Designing a nanobody against a Chloroflexota PIN family toxin

The target is a putative toxin-antitoxin system toxin component of the PIN family, from Chloroflexota.

Target sequence: MRVLLDTNILISYLLHPDSDSPVVQIVEAAVLGHFTLLLPEALLAELAARIATKPYLAQRIKPEQLAQLADILRDVAVTVPRIAQAIPAVTRDPKDDYLLAYALVGQADCLVTGDDDLLALGNRAGIAILSPRAFWETFSG

Starting nanobody, numbered sequentially along the chain: QVQLQESGGGLVQAGGSLRLSCAVSGIKVSKRRMYWYRQAPGKQRELVAIIYKNGSTEYADSAKGRFTISRDNTKNTVYLQMDNLKPEDTAVYYCNAYEDGIMYWGQGTQVTVSS

The two are predicted to dock like this:
């Protein structure tokens, strides 16, 4: 099973990596190899930029945490190459269009997100769009 | 200072067993998740097993049924019992834990499984 995680899932993981939340369980399952994690080529750079530019994240997430996660994810994930084509405007938010485009190109079975606009699409082009809790209940059930 | 030190690696014939130990100081193994990773030459690092605070465990598919992670809270030590070893289990094995969001690693112990 091929799964793309929303960038916000990885941020939530970095904030509380030792919690028992569905977010941490999903990242741990990816690192254990229980499913194939898809990683867009530029995602780690975008994550770094987002943490550096948001004071509440920069105060809570140490640079070492991100570096260590990046090393682990590069070891276990399948990279989805940069999309050279223009990304279609399917939703109200270009970030959501970006995630959907990478899920399509990467041949994802699931896109895991907390974004209500994406969740409202349900199943799109053979991709199940699921909240972290819904994904974890389906996957672990 | 958080320190982890692995031991118990060595050369073993296929089908054999080894028990790895991870001696931990600076944190309590009973109060967090503990992890075993491995890395074979020329391959990517692989998470093998987790033991949770409540003592429950999770394993990679490659290890499930053959490996058992456990801990001794009085010795502050984590173990990896490896049974029915295969040549593809040949790797350096590392224990790992988080403290304040930072991963800490041991130096690793070499396991070599001959056919």
């Amino acid at each position: 099973m091929r799964v793309l995680l929303d960038t916000n899932i990885l941020i939530s993981y970095l904030l509380h990596p030792d919690s028992d939340s569905p977010v941490v369980q999903i990242v741990e399952a990816a690192v254990l190899g229980h499913f194939t994690l898809l990683l867009p080529e530029a995602l780690l750079a975008e994550l770094a930029a987002r943490i550096a530019t948001k004071p509440y994240l920069a105060q809570r997430i140490k640079p070492e945490q991100l570096a260590q996660l990046a090393d682990i994810l590069r070891d276990v994930a399948v990279t989805v190459p940069r999309i050279a084509q223009a990304i279609p405007a399917v939703t109200r938010d270009p970030k959501d269009d970006y995630l959907l485009a990478y899920a399509l190109v990467g041949q994802a079975d699931c896109l895991v997100t907390g974004d209500d606009d994406l969740l409202a699409l349900g199943n799109r082009a053979g991709i199940a769009i699921l909240s972290p809790r819904a994904f974890w209940e389906t996957f672990s059930g | 200072q958080v320190q982890l030190q692995e031991s118990g690696g060595g050369l073993v014939q296929a089908g054999g067993s080894l028990r790895l130990s991870c001696a931990v100081s600076g944190i309590k193994v009973s109060k967090r998740r503990m992890y075993w990773y491995r890395q074979a030459p020329g391959k990517q690092r692989e998470l093998v097993a987790i033991i949770y605070k409540n003592g429950s465990t999770e394993y990679a598919d490659s290890a499930k049924g053959r490996f058992t992670i456990s801990r001794d809270n009085t010795k502050n030590t984590v173990y990896l019992q490896m049974d029915n070893l295969k040549p593809e289990d040949t790797a350096v094995y590392y224990c790992n834990a988080y403290e304040d969001g930072i991963m800490y690693w041991g130096q690793g112990t070499q396991v070599t499984v001959s056919s």

All structures here are computed models, and the binding outcomes are predicted from them rather than measured.

The first variant carries G101→N in CDR3, where the glycine only grazes target P17, Q65 and Q68. It is classed as neutral for predicted affinity, so the starting nanobody remains the working design. The asparagine rests against target P17 and Q65, but binder R33 loses a hydrogen bond to the target D18 backbone, which may offset the gain.

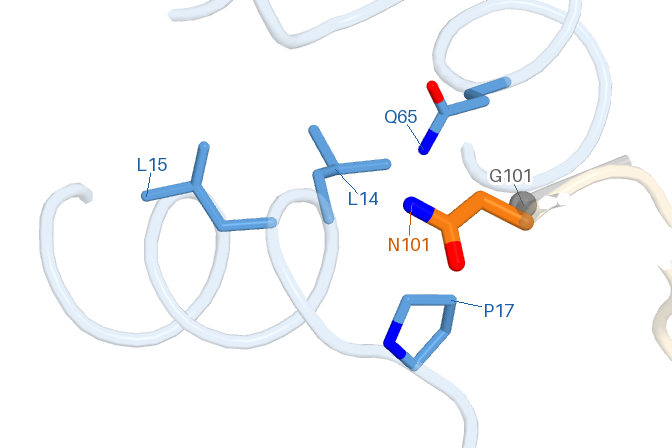
G101→N near target L14, L15, P17 and Q65, with the old residue gray, the new one orange and the target blue. In every panel, a dashed line is a polar contact in that particular model; the text goes by what most predictions agree on, which may be fewer bonds.

E58→A replaces a CDR2 glutamate that brushes target L32 and H34. Incorporating it is predicted to boost affinity, and it joins the working design. The alanine keeps only a faint contact with L32. No new contact explains the gain, though removing an unpaired charge beside a leucine may help.

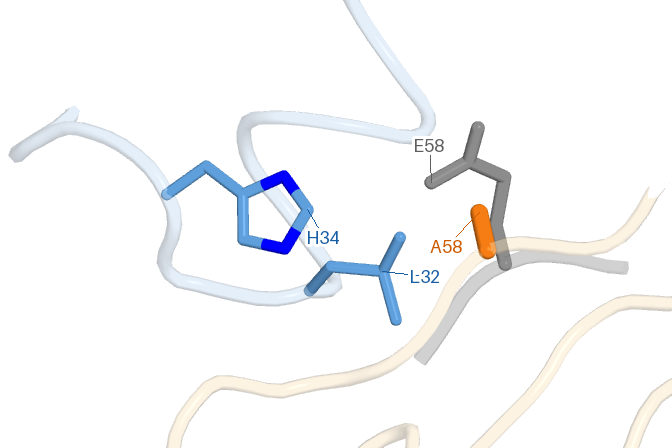
E58→A beside target L32 and H34.

Next come Y98→M and M103→T, together in CDR3. Y98 hydrogen-bonds to target Y13 and lies against P17, while M103 covers target Q68 and I72 and bonds to Q68 through its backbone. The pair badly hurts predicted binding and is dropped. M98 keeps only the P17 contact, T103 scarcely reaches Q68, and binder Y37 and W105 leave target I72. Lost hydrophobic packing is a plausible cause, but neither replacement can be blamed alone.

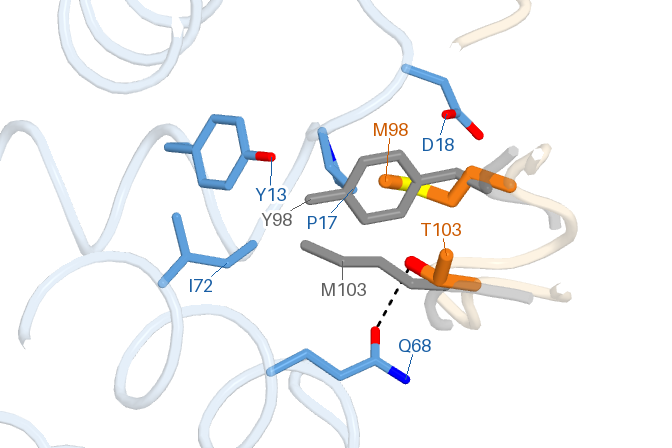
Y98→M and M103→T with target Y13, P17, D18, Q68 and I72.

Y35→R changes a CDR1 tyrosine that hydrogen-bonds to target E28. With it in place, modelled binding falls steeply, so the tyrosine stays. The arginine does form a salt bridge with E28, but binder R33 loses its bond to the target D18 backbone. R33 already pairs with E28, and a second arginine may crowd it.

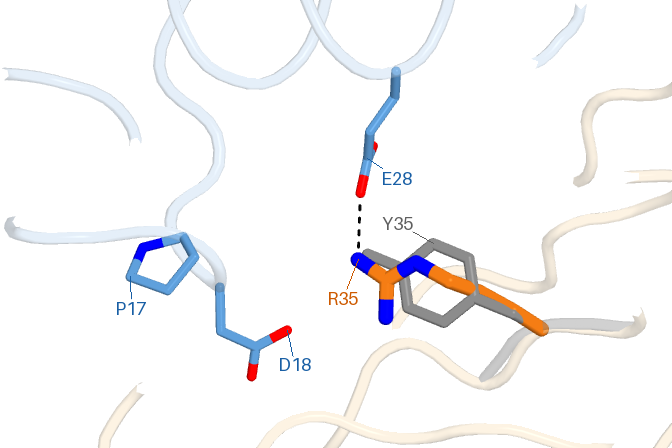
Y35→R with target P17, D18 and E28.

R33→V replaces that CDR1 arginine, which forms salt bridges with target D18, D20 and E28 and hydrogen bonds to the backbone of D18 and S19. Following this replacement, the target is expected to be bound far less well than by the working design. The valine only skims D18, and binder Y37 and W105 lose target I72. A short, uncharged side chain presumably leaves the acidic cluster without a partner.

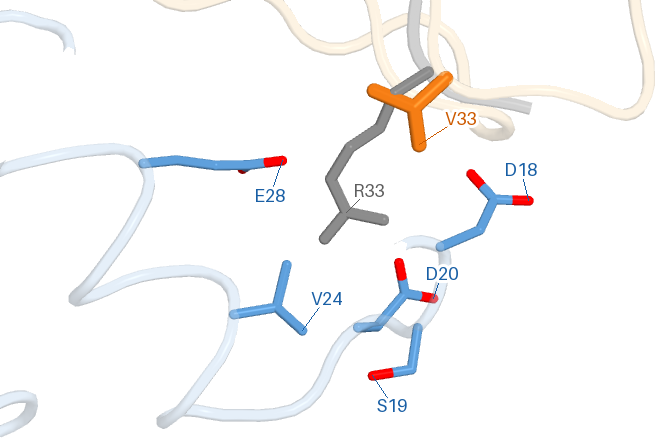
R33→V with target D18, S19, D20, V24 and E28.

R33→Y exchanges the same arginine and its salt bridges for an aromatic ring. Carrying it, the nanobody is predicted to be a much weaker binder than the working design, which keeps R33. The variant cannot be placed reliably on the target, so its contacts are unknown, but the result suggests that bulk and a hydroxyl cannot stand in for the charge.

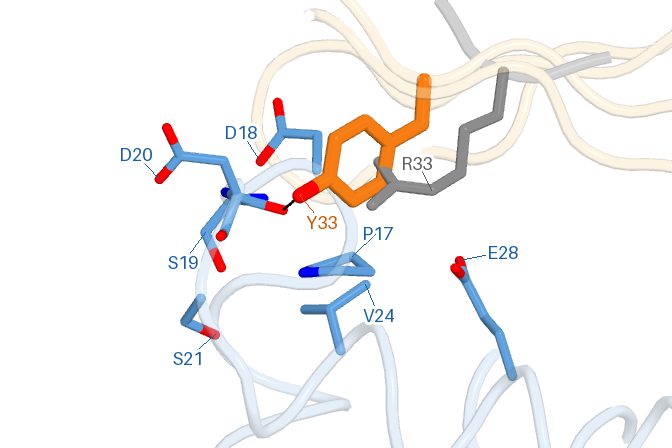
R33→Y with target P17 through S21, V24 and E28.

M103→K puts a positive charge in place of the methionine lying across target Q68 and I72. The prediction classes it as affinity-reducing, and it is set aside. The lysine retains the backbone bond to Q68 and still touches I72, but its packing against Q68 goes, and binder Y37 and W105 lose I72. A charge probably suits this hydrophobic cluster poorly, and a new salt bridge from binder D100 to target K62 does not make up for it.

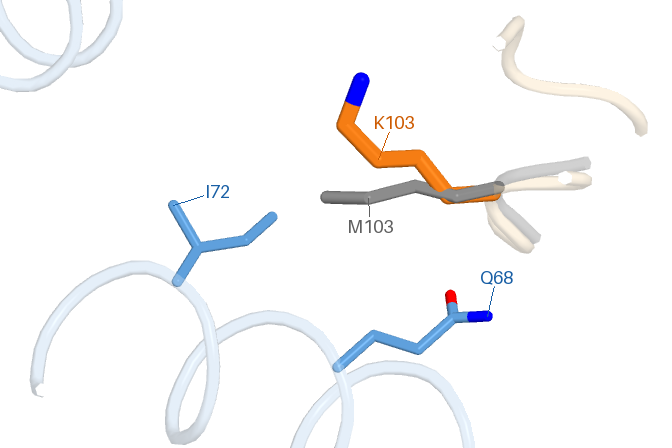
M103→K beside target Q68 and I72.

M103→E brings the opposite charge to the methionine's place on target Q68 and I72. Incorporating it is expected to reduce affinity, so M103 stays. The glutamate hardly meets Q68, and both it and binder Y37 are out of contact with I72. That both charges fare worse points to a need for nonpolar surface here.

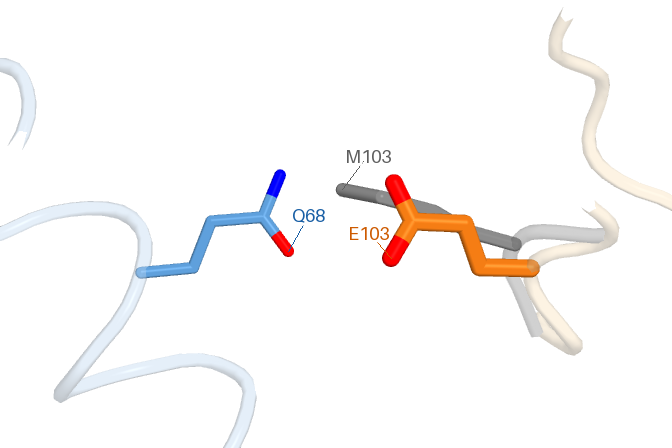
M103→E beside target Q68, with the old binder laid onto the new pose.

Consider G101→H, at the glycine that lightly touches target P17, Q65 and Q68. It makes no real difference to predicted binding and is not carried forward. The histidine settles against P17 and Q65, and binder D100 gains a salt bridge with target K62. As with asparagine, the site seems to accept a side chain without rewarding it.

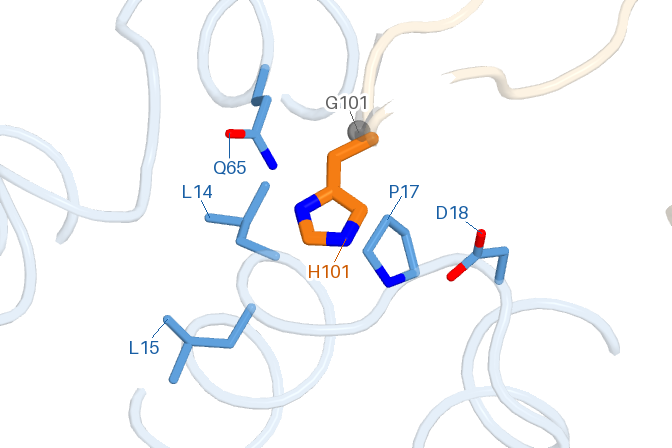
G101→H with target L14, L15, P17, D18 and Q65.

M103→Q swaps the methionine on target Q68 and I72 for a neutral, polar residue of similar length. With it in place, computed binding falls, and the working design is unchanged. The glutamine preserves the Q68 contacts but misses I72, as do binder Y37 and W105. Methionine's hydrophobic character therefore appears to matter beyond its length.

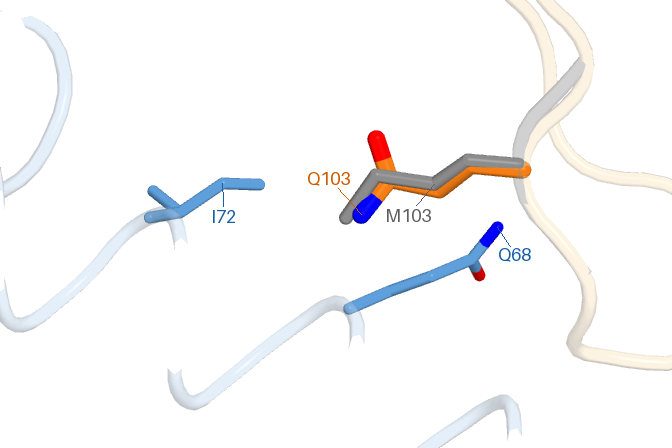
M103→Q beside target Q68 and I72.

R33→P and G101→L together alter the arginine paired with target D18, D20 and E28 and the glycine near target P17 and Q65. Following these replacements, the target is predicted to be bound far more weakly than by the working design, and neither is kept. The leucine leans on P17 and Q65, while the proline barely reaches D18. The earlier single replacements make loss of the arginine the likelier cause, although this variant does not separate the two.

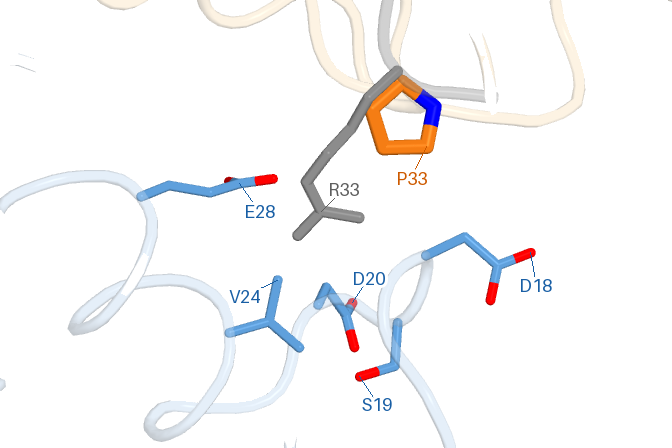
R33→P with target D18, S19, D20, V24 and E28.

Y35→T comes with I102→L. Y35 hydrogen-bonds to target E28, and I102, in CDR3, sits against target K62, E64 and Q65. Carrying both, the nanobody is modelled as a weaker binder than the working design, so the pair is dropped. The leucine keeps the isoleucine's partners, but the threonine makes no stable target contact. Binder R33 also loses its salt bridge to target D20 and its bonds to the D18 and S19 backbone, hinting that Y35 helps position it.

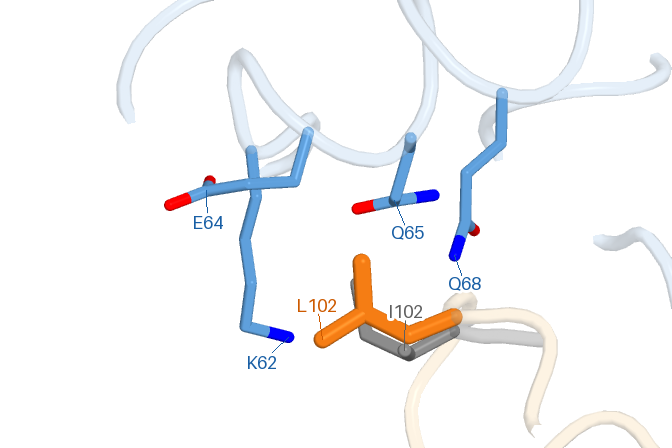
I102→L with target K62, E64, Q65 and Q68.

Y98→H shrinks the ring that hydrogen-bonds to target Y13 and rests on P17. It is classed as affinity-enhancing in the prediction and joins E58→A in the working design. The histidine only brushes target Y13, P17 and D18, and binder R33 loses its salt bridge with D18, so the contacts do not explain the improvement.

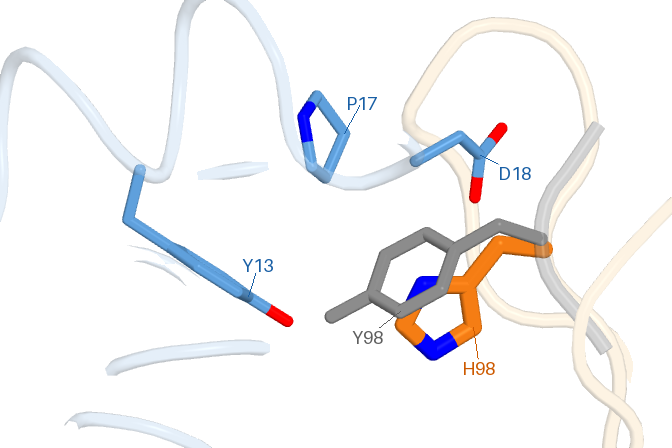
Y98→H with target Y13, P17 and D18.

I50→T changes a CDR2 isoleucine seated against target E28 and L32. Incorporating it is predicted to reduce affinity sharply, and I50 is retained. The threonine has little contact with either residue, and binder Y52 loses its hydrogen bond to E28. The smaller, more polar side chain probably covers this face of the target helix poorly.

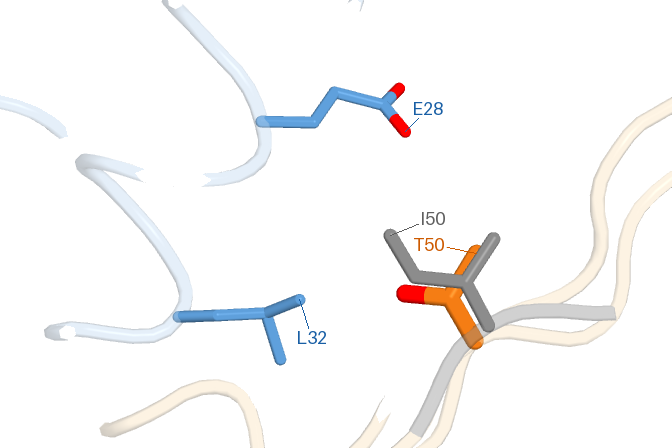
I50→T beside target E28 and L32.

Now take Y52→K with I102→L. Y52, in CDR2, hydrogen-bonds to target E28, and I102 lies against target K62, E64 and Q65. The pair helps predicted binding, and both enter the working design. The lysine bonds to target Q25 instead, the leucine keeps the same partners, and binder R33 now nestles against target D18 and V24. Extra positive charge may suit this acidic region, but neither replacement is tested alone, so the credit cannot be divided.

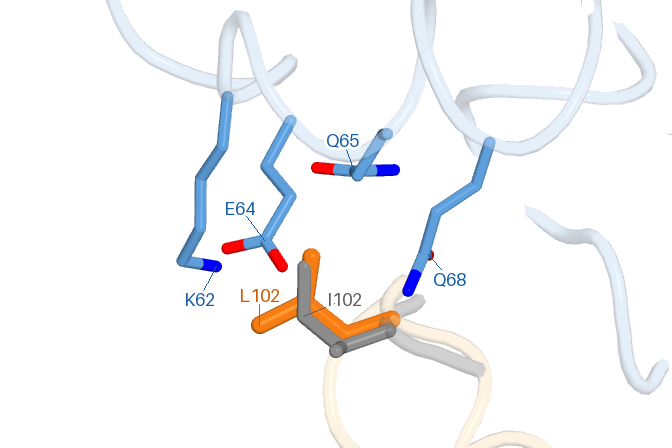
I102→L, made alongside Y52→K, with target K62, E64, Q65 and Q68.

The best design overall carries Y52→K, E58→A, Y98→H and I102→L, and is predicted to bind far better than the starting nanobody. In its confidently modelled interface, H98 hydrogen-bonds to target Y13 and rests on P17, while binder K53 and D100 form salt bridges with target D18 and K62, respectively.

Final sequence: QVQLQESGGGLVQAGGSLRLSCAVSGIKVSKRRMYWYRQAPGKQRELVAIIKKNGSTAYADSAKGRFTISRDNTKNTVYLQMDNLKPEDTAVYYCNAHEDGLMYWGQGTQVTVSS

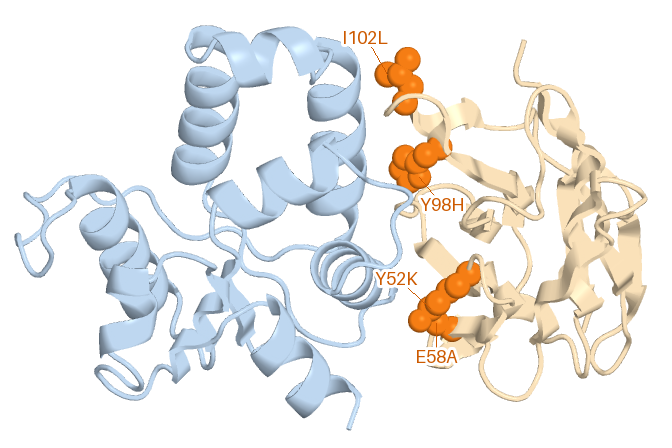
The whole final complex, with the target pale blue, the binder pale orange and the side chains that differ from the start as orange spheres.

The predictions favor a binder that meets the target's acidic D18, D20 and E28 with arginine at position 33, supported by tyrosine at 35. They also favor hydrophobic cover in two places: isoleucine at 50 against target E28 and L32, and methionine at 103, which joins framework Y37 and W105 around target I72. Alanine is preferred to glutamate at binder position 58, and histidine to tyrosine at 98. Lysine at 52 and leucine at 102 are favored as a pair, while position 101 accepts asparagine or histidine without gain. The models argue against removing R33, placing a second arginine at 35, or putting polar side chains at 50 or 103, even when a replacement brings a new salt bridge or hydrogen bond.